# Engineering an antibody Fv against a Streptomyces acyl carrier protein

The starting design was an antibody Fv seated against helices and loops of a Streptomyces acyl carrier protein. All structures and binding effects described here were computed, not measured.

Target: MTVSSEVPATGVRESVKEAVAQVLEREGVDPAVDLFDQGVTSLAFIRIVAQLNEKYGVKLDVTELEDASIDSLAALVDAETGGKDRLTQKGAR

Starting design: VH: QVQLVQSGAEVKKPGASVKVSCKASGYDFKSAAINWMRQAPGQGLEWMGWILPRFGLTTYADKFQGRVTFTLDTSISTAYMELSRLRSDDTAVYYCARQERGSNALDYWGQGTLVTVSS VL: DVVMTQSPLSLPVTLGQPASISCRSSQSYVDSRGKTYLHWYLQKPGQSPQLLIYLVSNRFSGVPDRFSGSGSGTDFTLKISRVEAEDVGVYYCMQKDWLVPTFGQGTKLEIK

Backbone model:
């Protein structure tokens, strides 16, 4: 059963875009292009992953990624959360 | 068919550095992380970190941060581990292992490289 | 930090008899897909570790069916139904999320 506390109107992809924009302190990141091809450092990438882990209460497995795009990160978040878009939930699987 | 072949044994003095190679074959080298472990004589396995060749992304265990560096030569499907400022308690067998996607198990291991650090 | 505790640390077994090794994790980890990242390795004398069991209970390719794994939460068990001479070595459990593996201390299995 999906928990009713989902963040309204914000999809996982949009939440990932926000996390990326926040860590990089910029806009205009192409969601289909690998972040490392857009000047993202390994440290920045780890910080983005950490924010997503905190927000969704998950431990994202970046070794699963074919590329490090926003779209791929969003797909990974979807896989770990079963498609829920919500803040960390203690005791969830 | 997957195989990881490591470089040969090394004898080093304290304060020196050692660079161990790990040549991979039988799979797409970029598709899986390479983990590095060591095992001191008579001791258990100790994880040192991993490198993900697809992105060049590295993670080092806290104990080794600042002394260990992982690098790659993707043209020859080879990962390298360099450990600096060697001490006698760095004497160990060093292993590379492939991390299988999905399970995160270390499914194939190199044969090990003995590094002896003696004064 | 996860701590993996194995028992026993030394396991003398009569050839042909069963053996059982326990592994306890200080923290349970199961991802949203139901995967538990608990694996077992055997290091035979003079050899590299080799994967035996992955994700709690799946035998790796070429591993005899006398090896089985079970468990959930924080408690896991490796069983050998009939110990053979080639089973001698040190057994390690390992829990690994994508980032950091943690090995148990090892269990040395010997024929008595």
């Amino acid at each position: 059963m999906t928990v009713s506390s989902e963040v309204p109107a914000t999809g996982v992809r949009e939440s990932v875009k926000e996390a990326v924009a926040q860590v990089l302190e910029r806009e205009g990141v192409d969601p289909a292009v690998d972040l490392f091809d857009q000047g993202v450092t390994s440290l920045a990438f780890i910080r983005i992953v950490a924010q997503l882990n905190e927000k969704y209460g998950v431990k994202l497995d970046v070794t699963e990624l074919e590329d490090a795009s926003i779209d791929s990160l969003a797909a990974l978040v979807d896989a770990e959360t079963g498609g829920k878009d919500r803040l960390t939930q203690k005791g969830a699987r | 068919q997957v195989q990881l072949v490591q470089s040969g044994a090394e004898v080093k003095k304290p304060g020196a550095s050692v660079k161990v190679s790990c040549k991979a074959s039988g799979y797409d080298f970029k598709s899986a992380a390479i983990n590095w472990m060591r095992q001191a004589p008579g001791q258990g396995l100790e994880w040192m970190g991993w490198i993900l060749p697809r992105f060049g992304l590295t993670t080092y265990a806290d104990k080794f941060q600042g002394r260990v560096t992982f690098t790659l030569d993707t043209s020859i499907s080879t990962a390298y581990m360099e450990l600096s400022r060697l001490r006698s308690d760095d004497t160990a067998v060093y292993y590379c292992a492939r991390q299988e996607r999905g399970s995160n198990a270390l499914d194939y291991w190199g044969q090990g490289t003995l590094v002896t650090v003696s004064s | 930090d996860v701590v993996m505790t194995q028992s026993p640390l030394s396991l003398p077994v009569t050839l042909g008899q069963p053996a059982s090794i326990s592994c306890r994790s200080s923290q349970s980890y199961v991802d949203s897909r139901g995967k538990t990242y608990l694996h077992w390795y055997l290091q035979k004398p003079g050899q590299s570790p080799q994967l035996l069991i992955y994700l709690v209970s799946n035998r790796f390719s070429g591993v005899p069916d006398r090896f089985s794994g079970s468990g959930s939460g924080t408690d896991f068990t490796l069983k050998i139904s009939r110990v053979e001479a080639e089973d001698v070595g040190v057994y390690y459990c390992m829990q690994k999320d994508w980032l950091v593996p943690t090995f148990g201390q090892g269990t040395k299995l010997e024929i008595k």

Numbering runs sequentially along each chain. In heavy-chain CDR-H2, Phe55 and Leu57 covered a largely hydrophobic target patch including Phe36, Phe45, Ile46 and Leu65. CDR-H3 made polar contacts between target Asp61 and Glu66, while light-chain loops reached target Lys59 and Glu80.

## Variant 1

Heavy-chain L52N/R101K with light-chain S32K was predicted to be very harmful. Previously, heavy-chain Leu52 had rested against target Thr63, heavy-chain Arg101 had paired with target Glu66, and light-chain Ser32 had hydrogen-bonded to the target backbone at Ala79 and Glu80. The variant could not be placed reliably, leaving the cause unresolved.

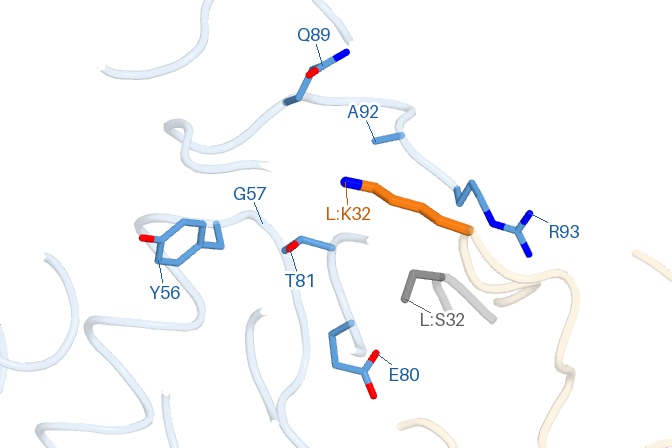
Light-chain S32K overlaid on the earlier pose near target Glu80 and Thr81, with the old side chain gray, the new orange and target residues blue. These views use one predicted model apiece and draw its polar contacts as dashes; the text goes by what most predictions agree on, which may be fewer bonds.

## Variant 2

Heavy-chain G102K with light-chain Y29E left the modelled interface about as good as before. Lys102 in CDR-H3 found no steady partner, and Glu29 in CDR-L1 lost the tyrosine's packing against target Lys59. New contacts, including a hydrogen bond from heavy-chain Asn104 to target Glu64, may have compensated. Neither mutation was kept.

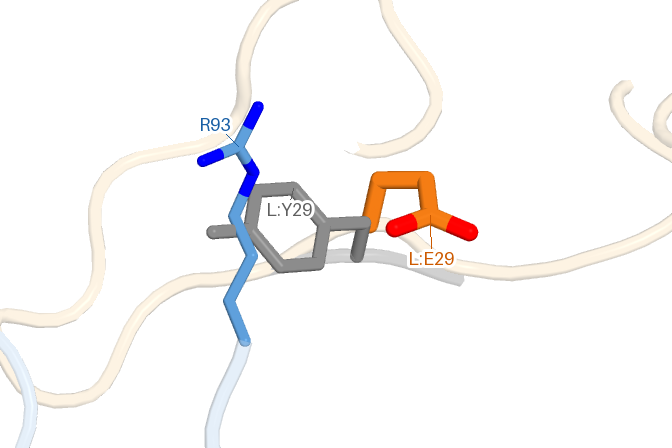
Light-chain Y29E near target Arg93, with the old binder overlaid on the new pose.

## Variant 3

Light-chain D31L was predicted to be harmless but brought no benefit. It removed a negative CDR-L1 charge near target Glu80, but neighbouring light-chain Ser32 lost contacts with that glutamate, perhaps cancelling the relief. The starting sequence remained the working design.

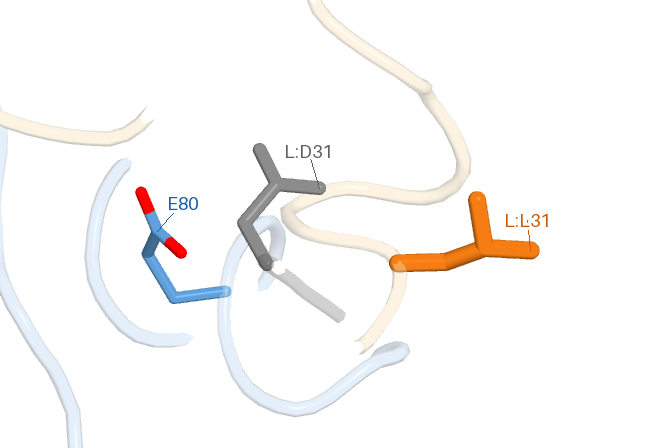
Light-chain D31L beside target Glu80.

## Variant 4

With heavy-chain F55L/R101Q, the modelled interface improved greatly. The smaller Leu55 retained target Leu65 and Asp67 but released Ala68 and Phe36, the latter now met by heavy-chain Leu57. Gln101 gave up the salt bridge to target Glu66 and hydrogen-bonded to the backbone of Thr63 instead of Glu64. Heavy-chain Arg54 also gained bonds to the target backbone, suggesting better-seated loops. Neither mutation could be credited alone, and both entered the working design.

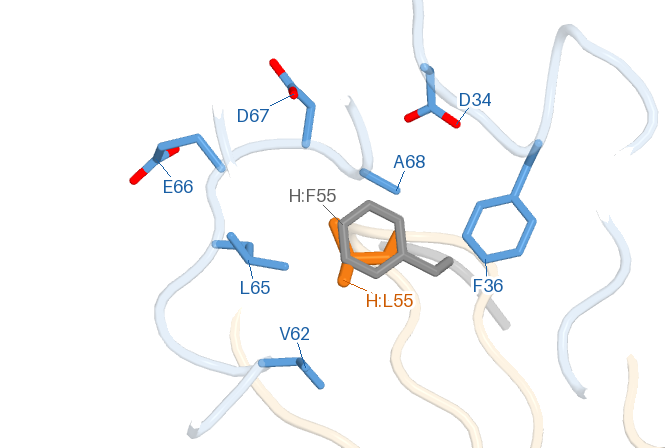
Heavy-chain F55L among target Phe36, Leu65, Asp67 and Ala68.

## Variant 5

Heavy-chain L52H with light-chain Y29Q made the modelled interface deteriorate sharply. The leucine had contacted target Thr63 and the tyrosine target Lys59; their replacements gave no dependable pose. Because variant 2 had tolerated losing that tyrosine, the polar ring introduced into CDR-H2 seemed the likelier cause.

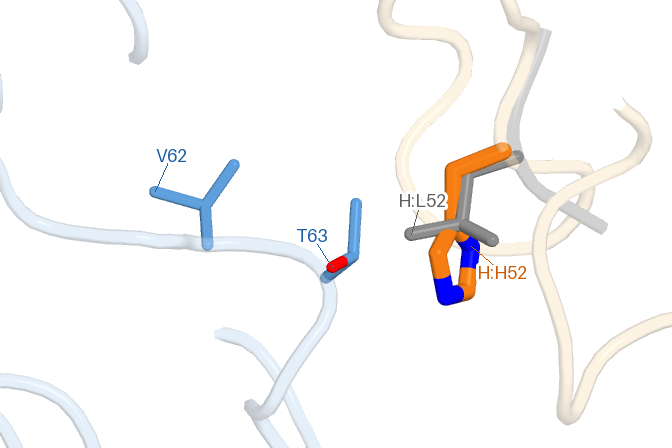
Heavy-chain L52H beside target Val62 and Thr63.

## Variant 6

Combining heavy-chain W50Y with light-chain V30Q was predicted to do severe harm. Trp50 in CDR-H2 had only grazed target Val62, while Val30 in CDR-L1 had leaned on target Arg93. No reliable pose emerged, and these modest contacts did not explain so large a loss.

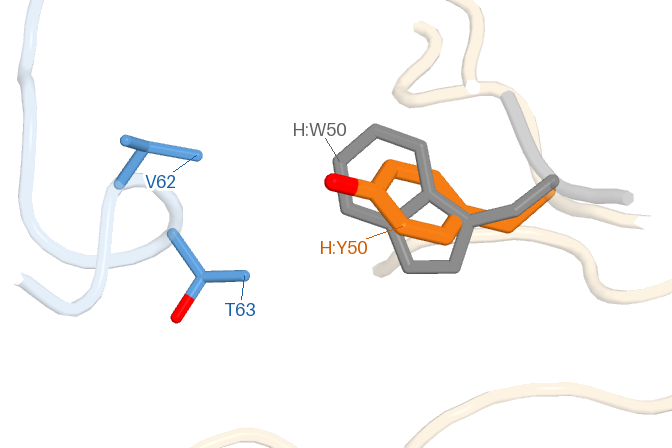
Heavy-chain W50Y overlaid on the earlier pose near target Val62 and Thr63.

## Variant 7

Heavy-chain Q99S was predicted to be helpful and joined the working design. Gln99 in CDR-H3 had by then only brushed target Thr63, and serine made no lasting contact, so the benefit was probably indirect. Light-chain Asp97 gained a salt bridge with target Lys59, and light-chain Trp98 shifted from target Asp61 and Val62 onto Val49 and Ala50, a nonpolar helical surface suited to its ring.

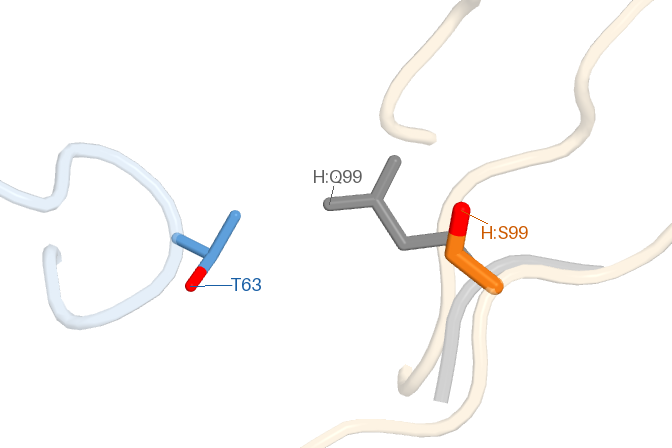
Heavy-chain Q99S near target Thr63.

## Variant 8

Light-chain S32E made little predicted difference and was not retained. The serine now lacked a steady partner; glutamate reached target Val58, but that nonpolar side chain offered nothing to complement its charge.

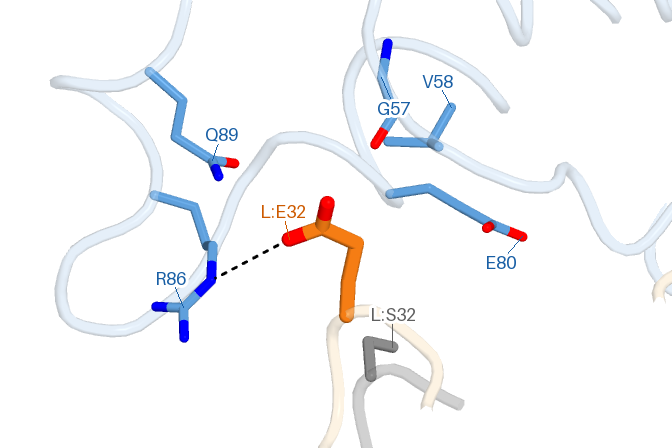
Light-chain S32E near target Val58, Glu80 and Arg86.

## Variant 9

The modelled interface deteriorated with heavy-chain L55W/T59Y. In CDR-H2, Trp55 kept the leucine's partners, added target Phe36, Val62 and Ala68, and hydrogen-bonded to target Asp34. Tyr59 pressed against target Ile46, which threonine had only skimmed. However, heavy-chain Thr58 lost a hydrogen bond to target Ser42, and light-chain Trp98 left target Ile46. The added bulk may have displaced more valuable interactions.

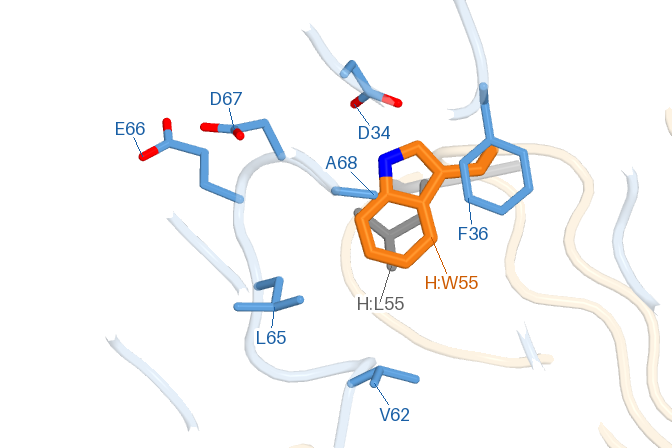
Heavy-chain L55W among target Asp34, Phe36, Leu65 and Asp67.

## Variant 10

Heavy-chain R54K with light-chain W98F was predicted to be strongly harmful. Lys54 preserved arginine's bond to the target Thr63 backbone and added one at Leu65. In CDR-L3, Trp98 had spanned target Ile46, Val49, Ala50, Asn53 and Lys59 and hydrogen-bonded to the Leu60 backbone. Phenylalanine, smaller and lacking a ring NH, retained only Val49, which probably explained the decline.

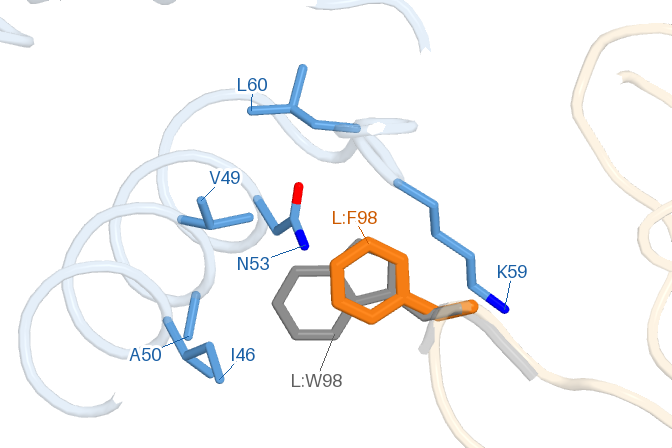
Light-chain W98F with target Ile46, Val49, Asn53 and Leu60.

## Variant 11

Heavy-chain L55N/L57I caused a steep deterioration in the modelled interface, with no trustworthy pose. Leu55 had contacted target Leu65 and Asp67, while Leu57 had nestled among target Phe36, Ser42, Phe45, Ile46 and Val62. Either asparagine's polarity or isoleucine's different branching could have spoiled this fit.

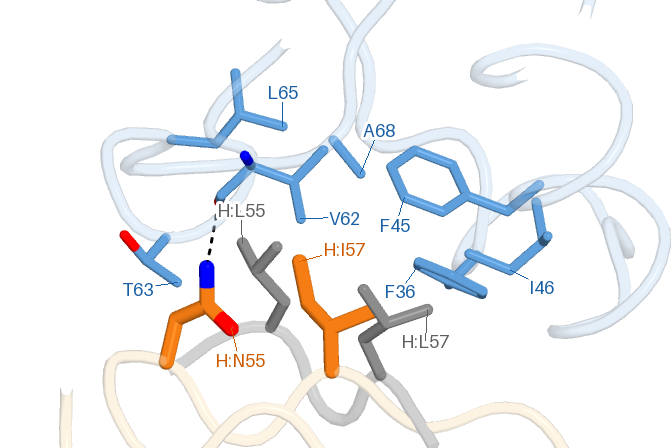
Heavy-chain L55N/L57I near target Phe36, Phe45, Ile46 and Leu65.

## Variant 12

Heavy-chain R54K/N104H with light-chain S32H improved the modelled interface. Lys54 again added a bond to the target Leu65 backbone. Both histidines replaced residues without steady contacts: heavy-chain His104 hydrogen-bonded to target Asp61, and light-chain His32 bonded to and lay against target Glu80. Histidine's reach and hydrogen-bond donors plausibly suited these carboxylates, although individual contributions were not separated. All three mutations entered the working design, and the tolerance of R54K further implicated W98F in variant 10.

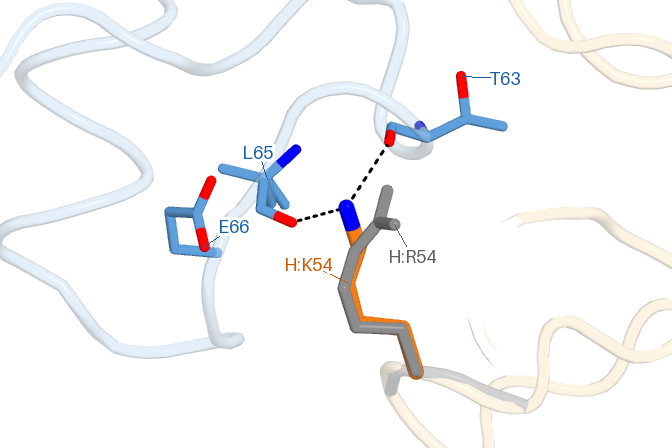
Heavy-chain R54K beside target Thr63, Leu65 and Glu66.

## Variant 13

Heavy-chain L55F/H104N restored two starting residues and was predicted to be very harmful. Phe55 regained target Phe36 and Ala68, while Asn104 lost the hydrogen bond to target Asp61. The larger ring, the missing bond or both could have been responsible.

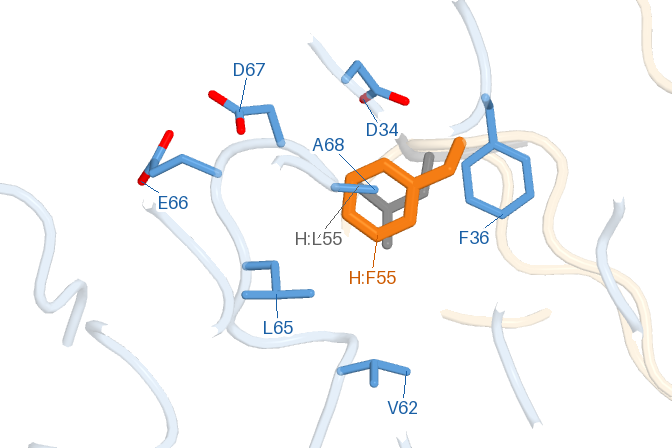
Heavy-chain L55F among target Phe36, Leu65, Asp67 and Ala68.

## Variant 14

With heavy-chain L55D/T59V, the modelled interface deteriorated severely and the pose became uncertain. Thr59 had scarcely met target Ile46, whereas Leu55 had lain against target Leu65 and Asp67. Placing a negative charge beside that hydrophobic and acidic pair was a plausible, though unisolated, cause.

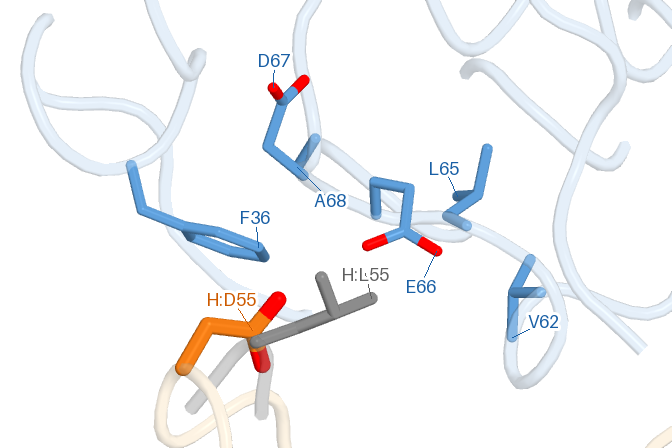
Heavy-chain L55D overlaid on the earlier pose near target Leu65, Glu66 and Asp67.

## Variant 15

Heavy-chain T58I was predicted to be harmless, but offered no gain and was not kept. This CDR-H2 position lost its side-chain hydrogen bond to target Ser42 while preserving the one from its backbone, suggesting that the hydroxyl was dispensable.

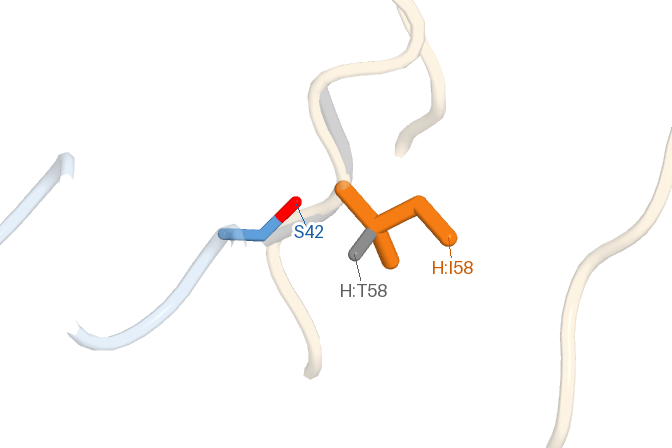
Heavy-chain T58I beside target Ser42.

## The final design and what the target favored

Variant 12 was the best overall, with a confidently modelled interface predicted to be far better than the starting one. It carried heavy-chain R54K/F55L/Q99S/R101Q/N104H and light-chain S32H.

Final design: VH: QVQLVQSGAEVKKPGASVKVSCKASGYDFKSAAINWMRQAPGQGLEWMGWILPKLGLTTYADKFQGRVTFTLDTSISTAYMELSRLRSDDTAVYYCARSEQGSHALDYWGQGTLVTVSS VL: DVVMTQSPLSLPVTLGQPASISCRSSQSYVDHRGKTYLHWYLQKPGQSPQLLIYLVSNRFSGVPDRFSGSGSGTDFTLKISRVEAEDVGVYYCMQKDWLVPTFGQGTKLEIK

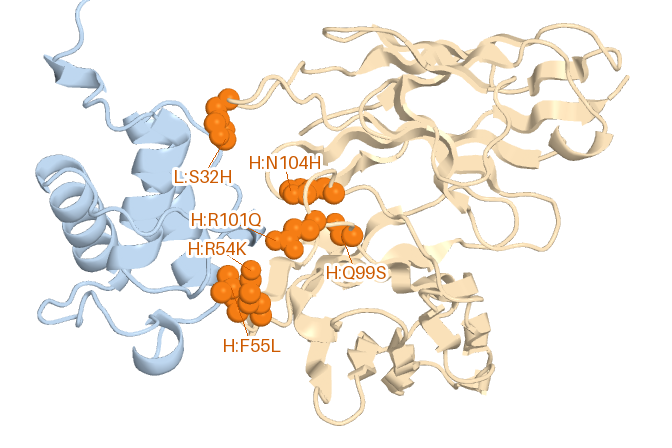
The final complex, with the target pale blue, the binder pale orange and side chains that differ from the start as orange spheres.

The predictions favored closely fitted hydrophobic anchors: heavy-chain Leu52 on target Thr63, heavy-chain Leu55 and Leu57 across the patch around target Phe36 and Leu65, and light-chain Trp98 along the helix bearing target Val49. Around these, they favored hydrogen-bond donors, with heavy-chain Lys54 facing the target backbone, heavy-chain His104 facing target Asp61, and light-chain His32 facing target Glu80. Light-chain Arg33 and Asp97 supplied opposite charges for target Glu64 and Lys59. The small serine at heavy-chain position 99 was the only improvement tested alone.

The predictions argued against polar replacements at heavy-chain position 52, aromatic, polar or acidic ones at 55, altered branching at 57, and a smaller ring at light-chain position 98, although each warning came from combined mutations. Overall, they favored side chains that fitted alongside their neighbours over those that simply touched more of the target.